# Refining a minibinder against riboflavin synthase

Riboflavin synthase is the enzyme that catalyses the last step of vitamin B2 biosynthesis, and our target is a bacterial version. The binder is a 64-residue miniprotein built from two helices.

Target sequence: MFTGIIEEKGSVADRNGARLRITATTVLEDAAIGASIAVNGCCLTVVEQGPNWWVADVSEETYSRTNLGNLKPGDPVNLERPMVANGRFGGHIVLGHVDAVGEVVAPVPQLVVRIPKELMRYVVEKGSCTVDGISLTVFNLTEDTFEVAVIPHTSEVTTLGHRAPGDAVNIEIDVLAKHVERLMSAR

Starting binder: MSRAATEARIRRAEEYLARMRAVLALYRAREDRLTPEQRRSYRELQRLYEELKRIVEEAKEALQ

Predicted starting complex, target first:
Amino acid sequence: MFTGIIEEKGSVADRNGARLRITATTVLEDAAIGASIAVNGCCLTVVEQGPNWWVADVSEETYSRTNLGNLKPGDPVNLERPMVANGRFGGHIVLGHVDAVGEVVAPVPQLVVRIPKELMRYVVEKGSCTVDGISLTVFNLTEDTFEVAVIPHTSEVTTLGHRAPGDAVNIEIDVLAKHVERLMSAR
Amino acid sequence: MSRAATEARIRRAEEYLARMRAVLALYRAREDRLTPEQRRSYRELQRLYEELKRIVEEAKEALQ
Repeated sequence: MFTGIIEEKGSVADRNGARLRITATTVLEDAAIGASIAVNGCCLTVVEQGPNWWVADVSEETYSRTNLGNLKPGDPVNLERPMVANGRFGGHIVLGHVDAVGEVVAPVPQLVVRIPKELMRYVVEKGSCTVDGISLTVFNLTEDTFEVAVIPHTSEVTTLGHRAPGDAVNIEIDVLAKHVERLMSAR
Repeated sequence: MSRAATEARIRRAEEYLARMRAVLALYRAREDRLTPEQRRSYRELQRLYEELKRIVEEAKEALQ
């Protein structure tokens, strides 16, 4: 369970089949084999680690359903450790389960993202949505897009400052919106 | 992290807990009519709620 508040912008050191090696520092301070770290909002398990790097095993399904399948050495990634009472909590609930890959339509500071139209039922004006693991407030909804006002700090410390039109971003819908829809749809 | 920043995080988490309680109340109102899938979803949301509540309670206790 994550907050959607990015702790660190890491980088891809290597991608070799299922093995994704990531350079990091902050998120490794208390990491252990078997721990979870969200990468662009995708929850991955630590299978190896060193002082400034860690490795996850990533399934082919995860690669195909997320923007992790596009990663190359040198690419930036958003990193977050799970919630704990000693400082890592808040935001909205981010499960680290990517619902879809969206597309950047316009870059920061007025980020516009296109998502699958069927997911727009879970998105409301001034509601929460997770983009590349970042909890964001959305507005100016269309039939398949939303807008986010991204402040300079967020652009600097996350992958959002690197995103250009056409780039893939991981989308996770607010879990509460899913539960409400599930209850209303199953009459 | 400063005391003020921690207090702000607690307030945001408590607001989210309140929203979770509202959704759990919708499940409870229909509890005897839930499908097996909805019942699994209800239990999962209860687990998420209790975990976040525990984290927030521990954070509040640590501030005192």

The site combines a helical stretch of the target, from V175 to L183, with neighbouring loop residues, including M1, D174 and much of the segment from M83 to L95. Each round makes replacements in the current lead, the best design so far, and compares the variant with it. All structures and outcomes here come from computational prediction of the interface, and none has been measured.

## Round 1: I10R/S41K/L48I

Here is the call for I10R/S41K/L48I: predicted binding is sharply down. The variant yields no reliable model of the complex, so only the old contacts can guide us.

In the starting binder, I10 rests on target F89, S41 hydrogen-bonds to target R182, and L48 lies against target L95. The replacements put one positive charge by an aromatic ring and another by an arginine, and reshape a hydrophobic contact. Any of these could contribute, and the starting design remains the lead.

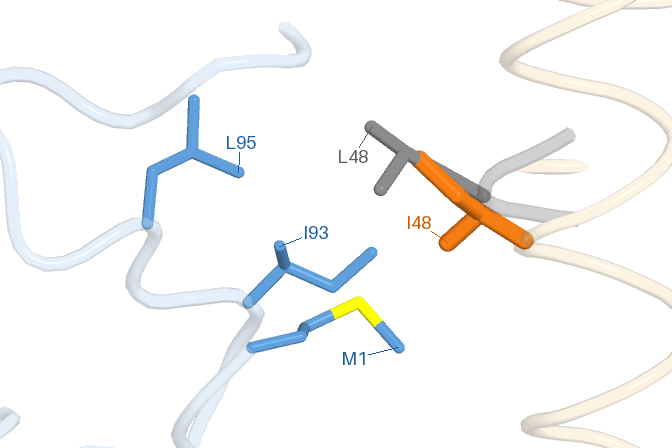
L48I near target M1, I93 and L95, with the old side chain in gray, the new one in orange and target residues in blue. Dashes in these pictures mark polar contacts in a single prediction; only those that persist from model to model count as bonds in the text.

## Round 2: R30M/E51Y/A59S

Here R30M/E51Y/A59S lowers predicted binding, and it is set aside.

Binder R30 donates a hydrogen bond to the backbone of target L183, which methionine cannot do; M30 only grazes that residue. Y51 keeps the contact with target M1 and adds a hydrogen bond to the backbone of target M83, while S59 still meets target F89. The lost bond is one possible cost, and the new one does not rescue the combination.

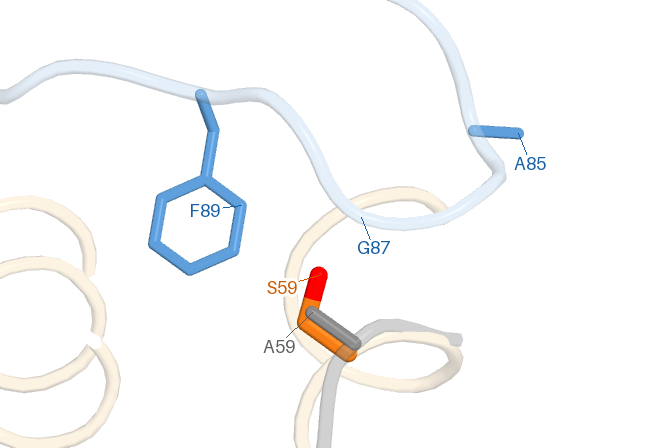
A59S beside target A85, G87 and F89.

## Round 3: R9Q/R19L/E51A

For R9Q/R19L/E51A, the computed verdict is a large loss, and the lead stands.

No dependable pose emerges. In the lead, binder R9 hydrogen-bonds to the backbone of target F89, R19 forms a salt bridge with target D174, and E51 touches target M1. Leucine cannot pair with an aspartate, which makes R19L a suspect, though the other replacements also shorten interface side chains.

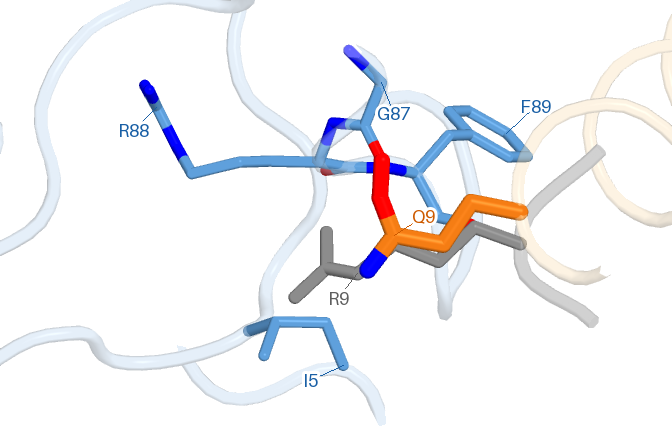
R9Q with target G87, R88 and F89.

## Round 4: R19E/M20W/L52V

The R19E/M20W/L52V variant is expected to bind much more weakly than the current lead, and is dropped.

Again the complex cannot be modelled with confidence. R19E turns the partner of target D174 into a like charge. M20W brings a bulky ring where methionine meets target L176, and L52V shortens the side chain touching target I93. Repulsion and poor packing are both plausible.

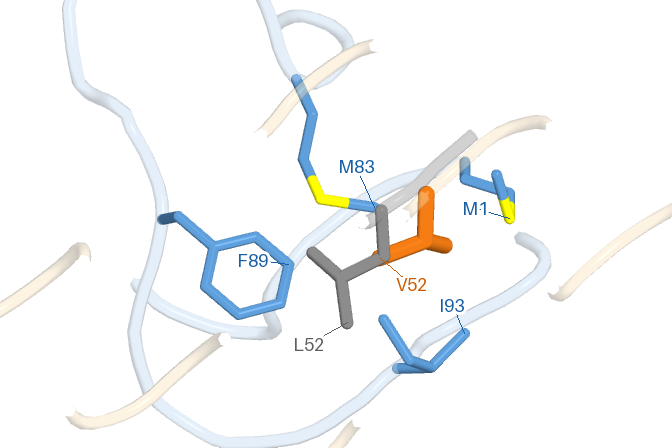
L52V among target M1, M83, F89 and I93.

## Round 5: E37D

Relative to the current lead, E37D gives a better predicted binder, and it is carried forward.

Binder E37, on the second helix, has no persistent target contact, whereas D37 just reaches target R182. The shorter side chain may hold its negative charge in a better place for that arginine. This replacement alone accounts for the gain, although so faint a contact does not fully explain it.

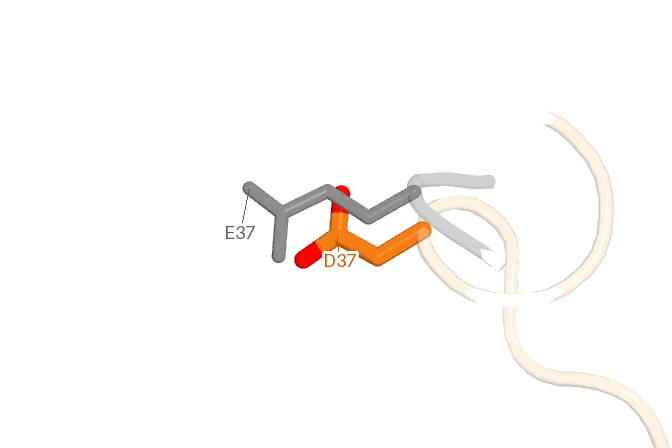
E37D, with no target residue near enough to be drawn.

## Round 6: R12G/A13M/S41G

The call for R12G/A13M/S41G is that predicted binding goes up. All three replacements join the lead.

Binder A13 only skims target G90 and G91, but the longer M13 settles against target F89, a natural pairing of flexible hydrophobe and aromatic ring. G12 makes little contact, as did R12, and G41 gives up the hydrogen bond to target R182.

The neighbours adjust too. Binder R9 trades its backbone bond to target F89 for one to A85, binder I10 leaves target F89, and binder M20 leaves target I93. The new methionine packing is an attractive explanation, but it is not tested alone.

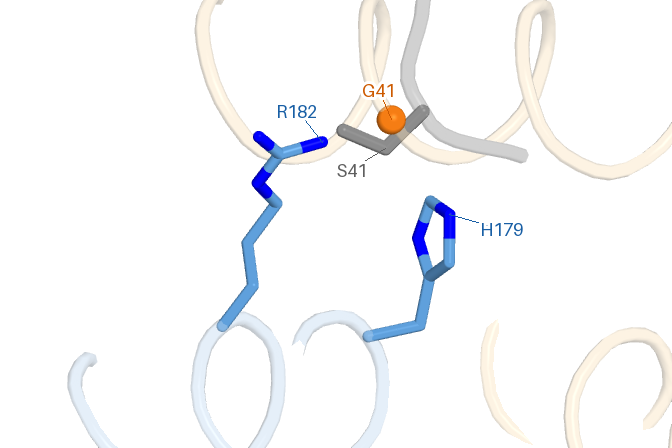
S41G next to target H179 and R182.

## Round 7: Y27E/L45I/E58F

In the prediction, Y27E/L45I/E58F lowers binding steeply, so the lead is unchanged.

The model finds no trustworthy arrangement. In the lead, binder Y27 hydrogen-bonds to target H179 and lies against both H179 and L183, a broad contact that glutamate is unlikely to reproduce. L45I moves a branch point in the side chain that meets target L176 and H179. E58F alters a position that hardly reaches target A85.

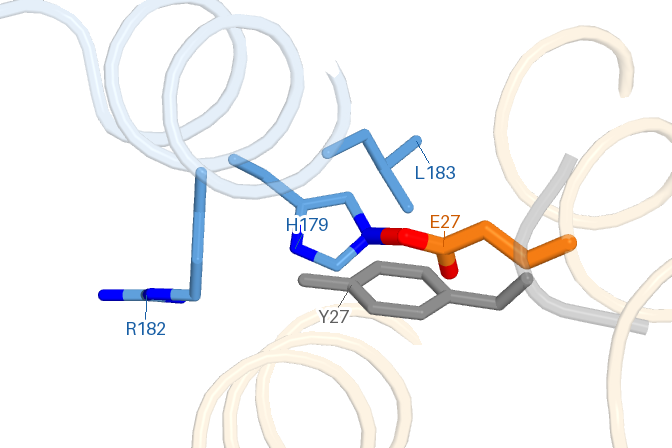
Y27E with target H179, R182 and L183.

## Round 8: R19K/L48Y/L52Q

R19K/L48Y/L52Q receives a computed verdict of a heavy loss and is not kept.

Binder K19 retains the positive charge, yet loses the salt bridge to target D174 and most of the contact with L176. Arginine's reach and broad charged tip may therefore matter. Y48 trades target V175 for I93, and Q52 moves from target M1 to M83 and I93, so both bring polar groups into a greasy patch. Binder R9 also loses its backbone bonds to target A85 and G87.

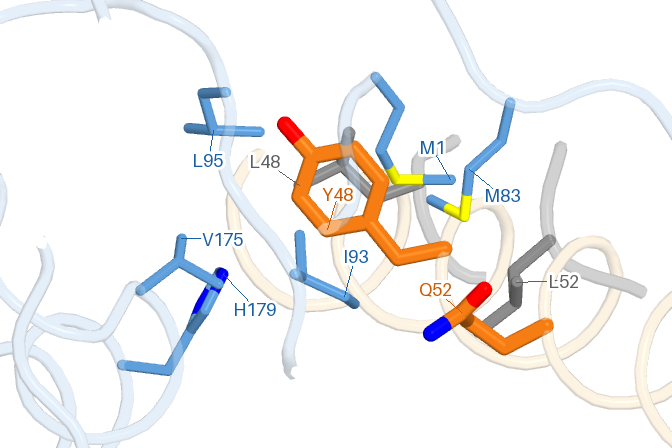
L48Y and L52Q among target M1, M83, I93, L95 and V175.

## Round 9: Y27R/L48F/L52P

We expect far weaker binding from Y27R/L48F/L52P than from the current lead, which stays in place.

There is no credible pose to inspect. Y27R removes the ring that meets target H179 and L183, and L48F enlarges a side chain fitted against target M1, L95 and V175. L52P replaces a contact with target M1 by a proline, which tends to break a helix.

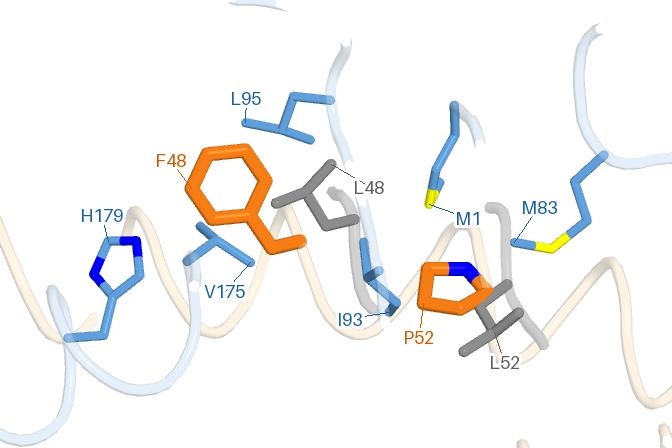
L48F and L52P facing target M1, I93, L95 and V175.

## Round 10: L45K

Compared with the current lead, L45K makes a much poorer predicted binder and is discarded.

Binder L45 nestles against target L176 and H179, and this single replacement is enough to leave the complex without a convincing pose. The likely reason is that the spot needs a well-fitted hydrophobic side chain, and a lysine charge would be costly to bury there.

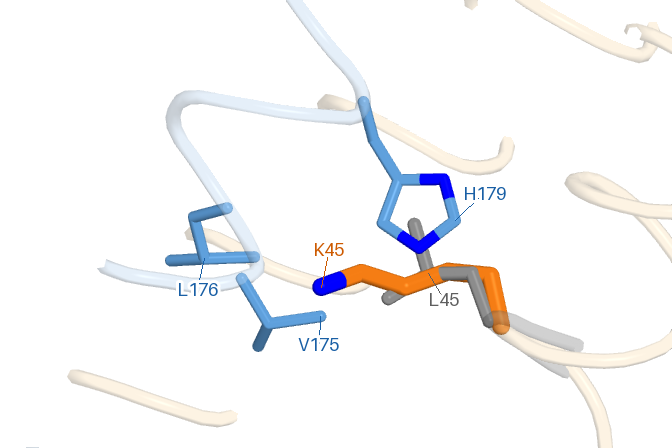
L45K near target V175, L176 and H179.

## Round 11: M1L/T6R/R9S

Here is the call for M1L/T6R/R9S: modelled binding is up, and this variant becomes the lead.

The binder's M1 only brushes target N86 and G87, while L1 lies against target G87 and R88. R6 lightly touches target N86, where T6 had no lasting contact. Binder R9 hydrogen-bonds to the backbone of target A85 and G87; S9 bonds to that of G87 and F89 and still touches R88.

Serine's small hydroxyl may suit a close approach to this loop, and it removes a positive charge near target R88. The credit belongs to the set as a whole.

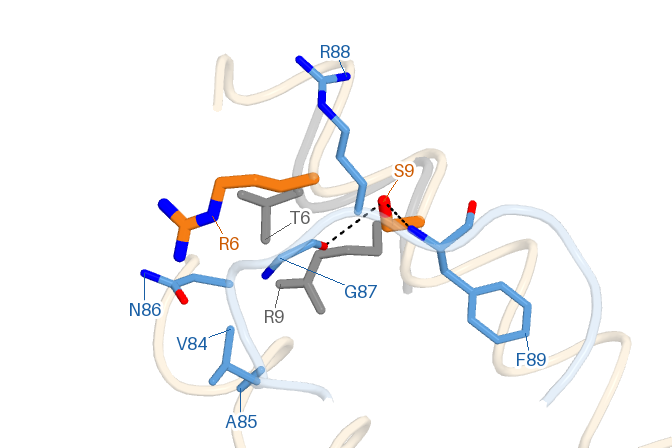
R9S and T6R along the target loop from V84 to F89.

## Round 12: L26M/D32P/V56A

Here L26M/D32P/V56A keeps predicted binding about steady, so the lead is retained.

Binder M26 covers target L183 as leucine does, suggesting that either hydrophobe can serve. Binder positions 32 and 56 stay clear of the target. Elsewhere, binder S9 loses its bond to target G87 while a little packing is gained, with no clear net effect.

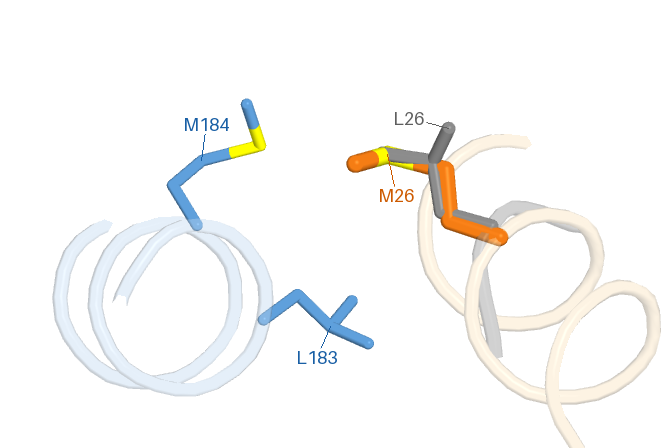
L26M beside target L183 and M184.

## Round 13: L1V/I55L/A59P

For L1V/I55L/A59P, the computed verdict is a loss, and we keep the lead.

Binder V1 no longer holds target G87 and R88. L55 extends its contact from target M83 to V84 and A85, but P59 gives up the packing on target A85 and only skims N86. Binder L52 also leaves target M1. These losses, perhaps with proline strain in the helix, appear to outweigh the added contact.

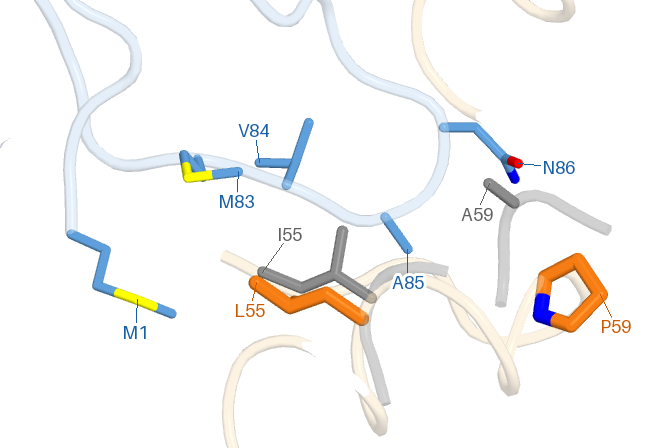
I55L and A59P near target M83, V84, A85 and N86.

## Round 14: D32P/P36E/E50A

The D32P/P36E/E50A variant is predicted to bind on par with the current lead and is not adopted.

None of these binder positions engages the target consistently, before or after. Binder R30 loses its hydrogen bond to the backbone of target L183 at no clear cost, which cautions against blaming round 2 on that bond alone.

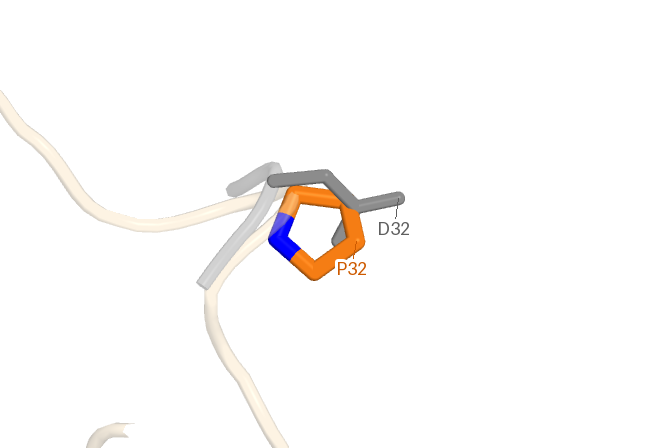
D32P, which has no target residue close enough to show.

## Round 15: A62Q

Relative to the current lead, A62Q gives a roughly equivalent predicted binder, so alanine stays.

Binder A62 makes no regular target contact. The longer Q62 grazes target A85 and N86, and binder E58 now rests on target A85. These contacts at the rim are apparently too marginal to matter.

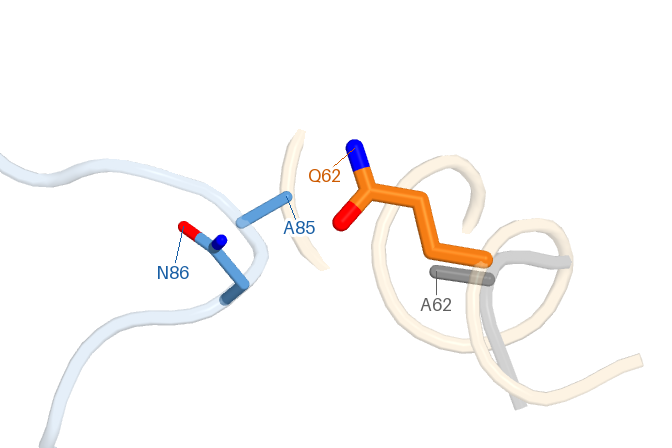
A62Q close to target A85 and N86.

## Round 16: M13H/L26A/L45E

The call for M13H/L26A/L45E is that predicted binding falls a long way. The lead holds.

Binder H13 still meets target F89 and adds M83, but A26 is too short to cover target L183. E45 gains a hydrogen bond to target H179 while losing L176, and binder S9 loses its bond to the backbone of target F89. Together with L45K, this suggests that a charge of either sign is a poor substitute for leucine at position 45.

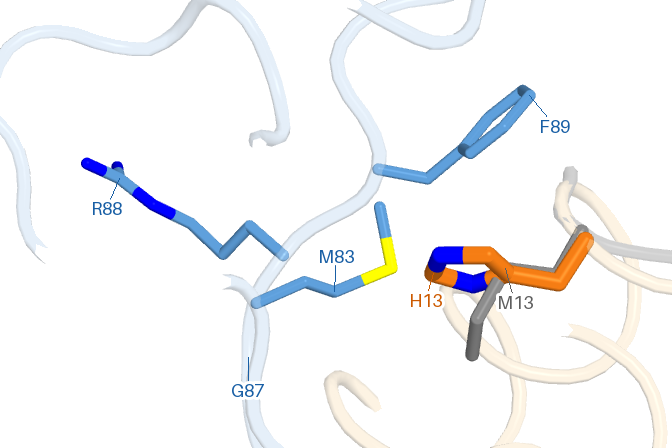
M13H with target M83, R88 and F89.

## Round 17: G12Q/Y27R/A59M

Here G12Q/Y27R/A59M greatly lowers modelled binding, and it goes no further.

Binder Q12 gains packing on target F89, and M59 keeps the contact with target A85. R27 still touches target L183, but loses H179 and brings its positive charge close to target R182. Salt bridges also disappear, from binder R19 to target D174 and from binder D37 to target R182. Repulsion and the missing tyrosine ring could both contribute.

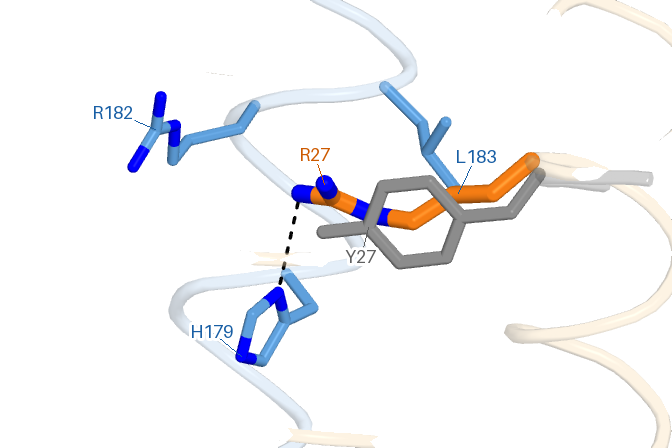
Y27R alongside target H179, R182 and L183.

## Round 18: M13G/Y16R/R30A

For M13G/Y16R/R30A, the computed verdict is a loss, leaving the lead as it is.

Binder Y16 spans target F89, H92, I93 and L176 and hydrogen-bonds to D174. R16 keeps I93 and bonds to the backbone of target F89 and G91, but does not reproduce that spread. G13 scarcely reaches target F89, A30 lets go of target L183, and binder R19 loses target D174 and L176. The new hydrogen bonds seem unable to compensate.

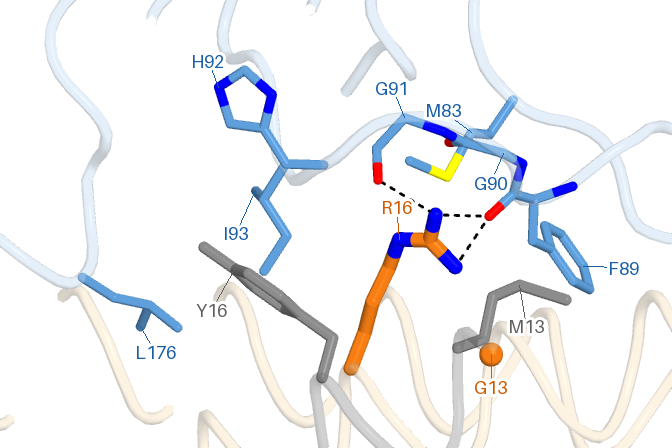
Y16R and M13G near target F89, G91, H92, I93 and L176.

## The resulting design

The best design is the lead from round 11, carrying M1L/T6R/R9S/R12G/A13M/E37D/S41G. It is predicted to bind far better than the starting design, with a confidently modelled interface.

Final binder: LSRAAREASIRGMEEYLARMRAVLALYRAREDRLTPDQRRGYRELQRLYEELKRIVEEAKEALQ

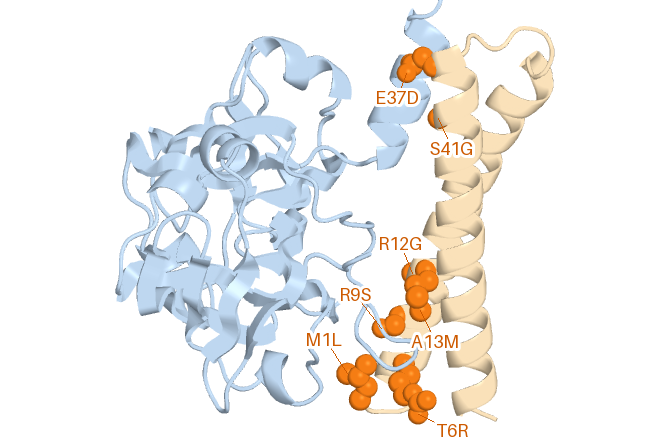
The final complex, with the target in pale blue, the binder in pale orange and side chains that differ from the start as orange spheres.

## What this target wants

The predictions favor a hydrophobic centre. Binder L45 against target L176 and H179 has the most direct support. Binder L48 and L52 cover target M1, I93, L95 and V175, and variants that alter them fare badly, though always alongside other replacements. Tyrosines at binder positions 16 and 27 combine broad packing with hydrogen bonds to target D174 and H179. Leucine or methionine at binder position 26 suits target L183.

Around that centre, the models favor complementary charges: binder R19 for target D174, and binder D37 and E44 for target R182. Along the target loop from G87 to F89, they favor a hydrophobic M13, a small backbone-bonding S9 and L1 at the binder's tip, each introduced as part of a group.

The predictions argue against charge at binder position 45 and, less directly, against a positive charge at 27, losing the arginine at 19, or proline at 52 or 59. An extra hydrogen bond seems a poor trade for established packing, and changes away from the interface or at its outermost rim mostly leave predicted binding where it was.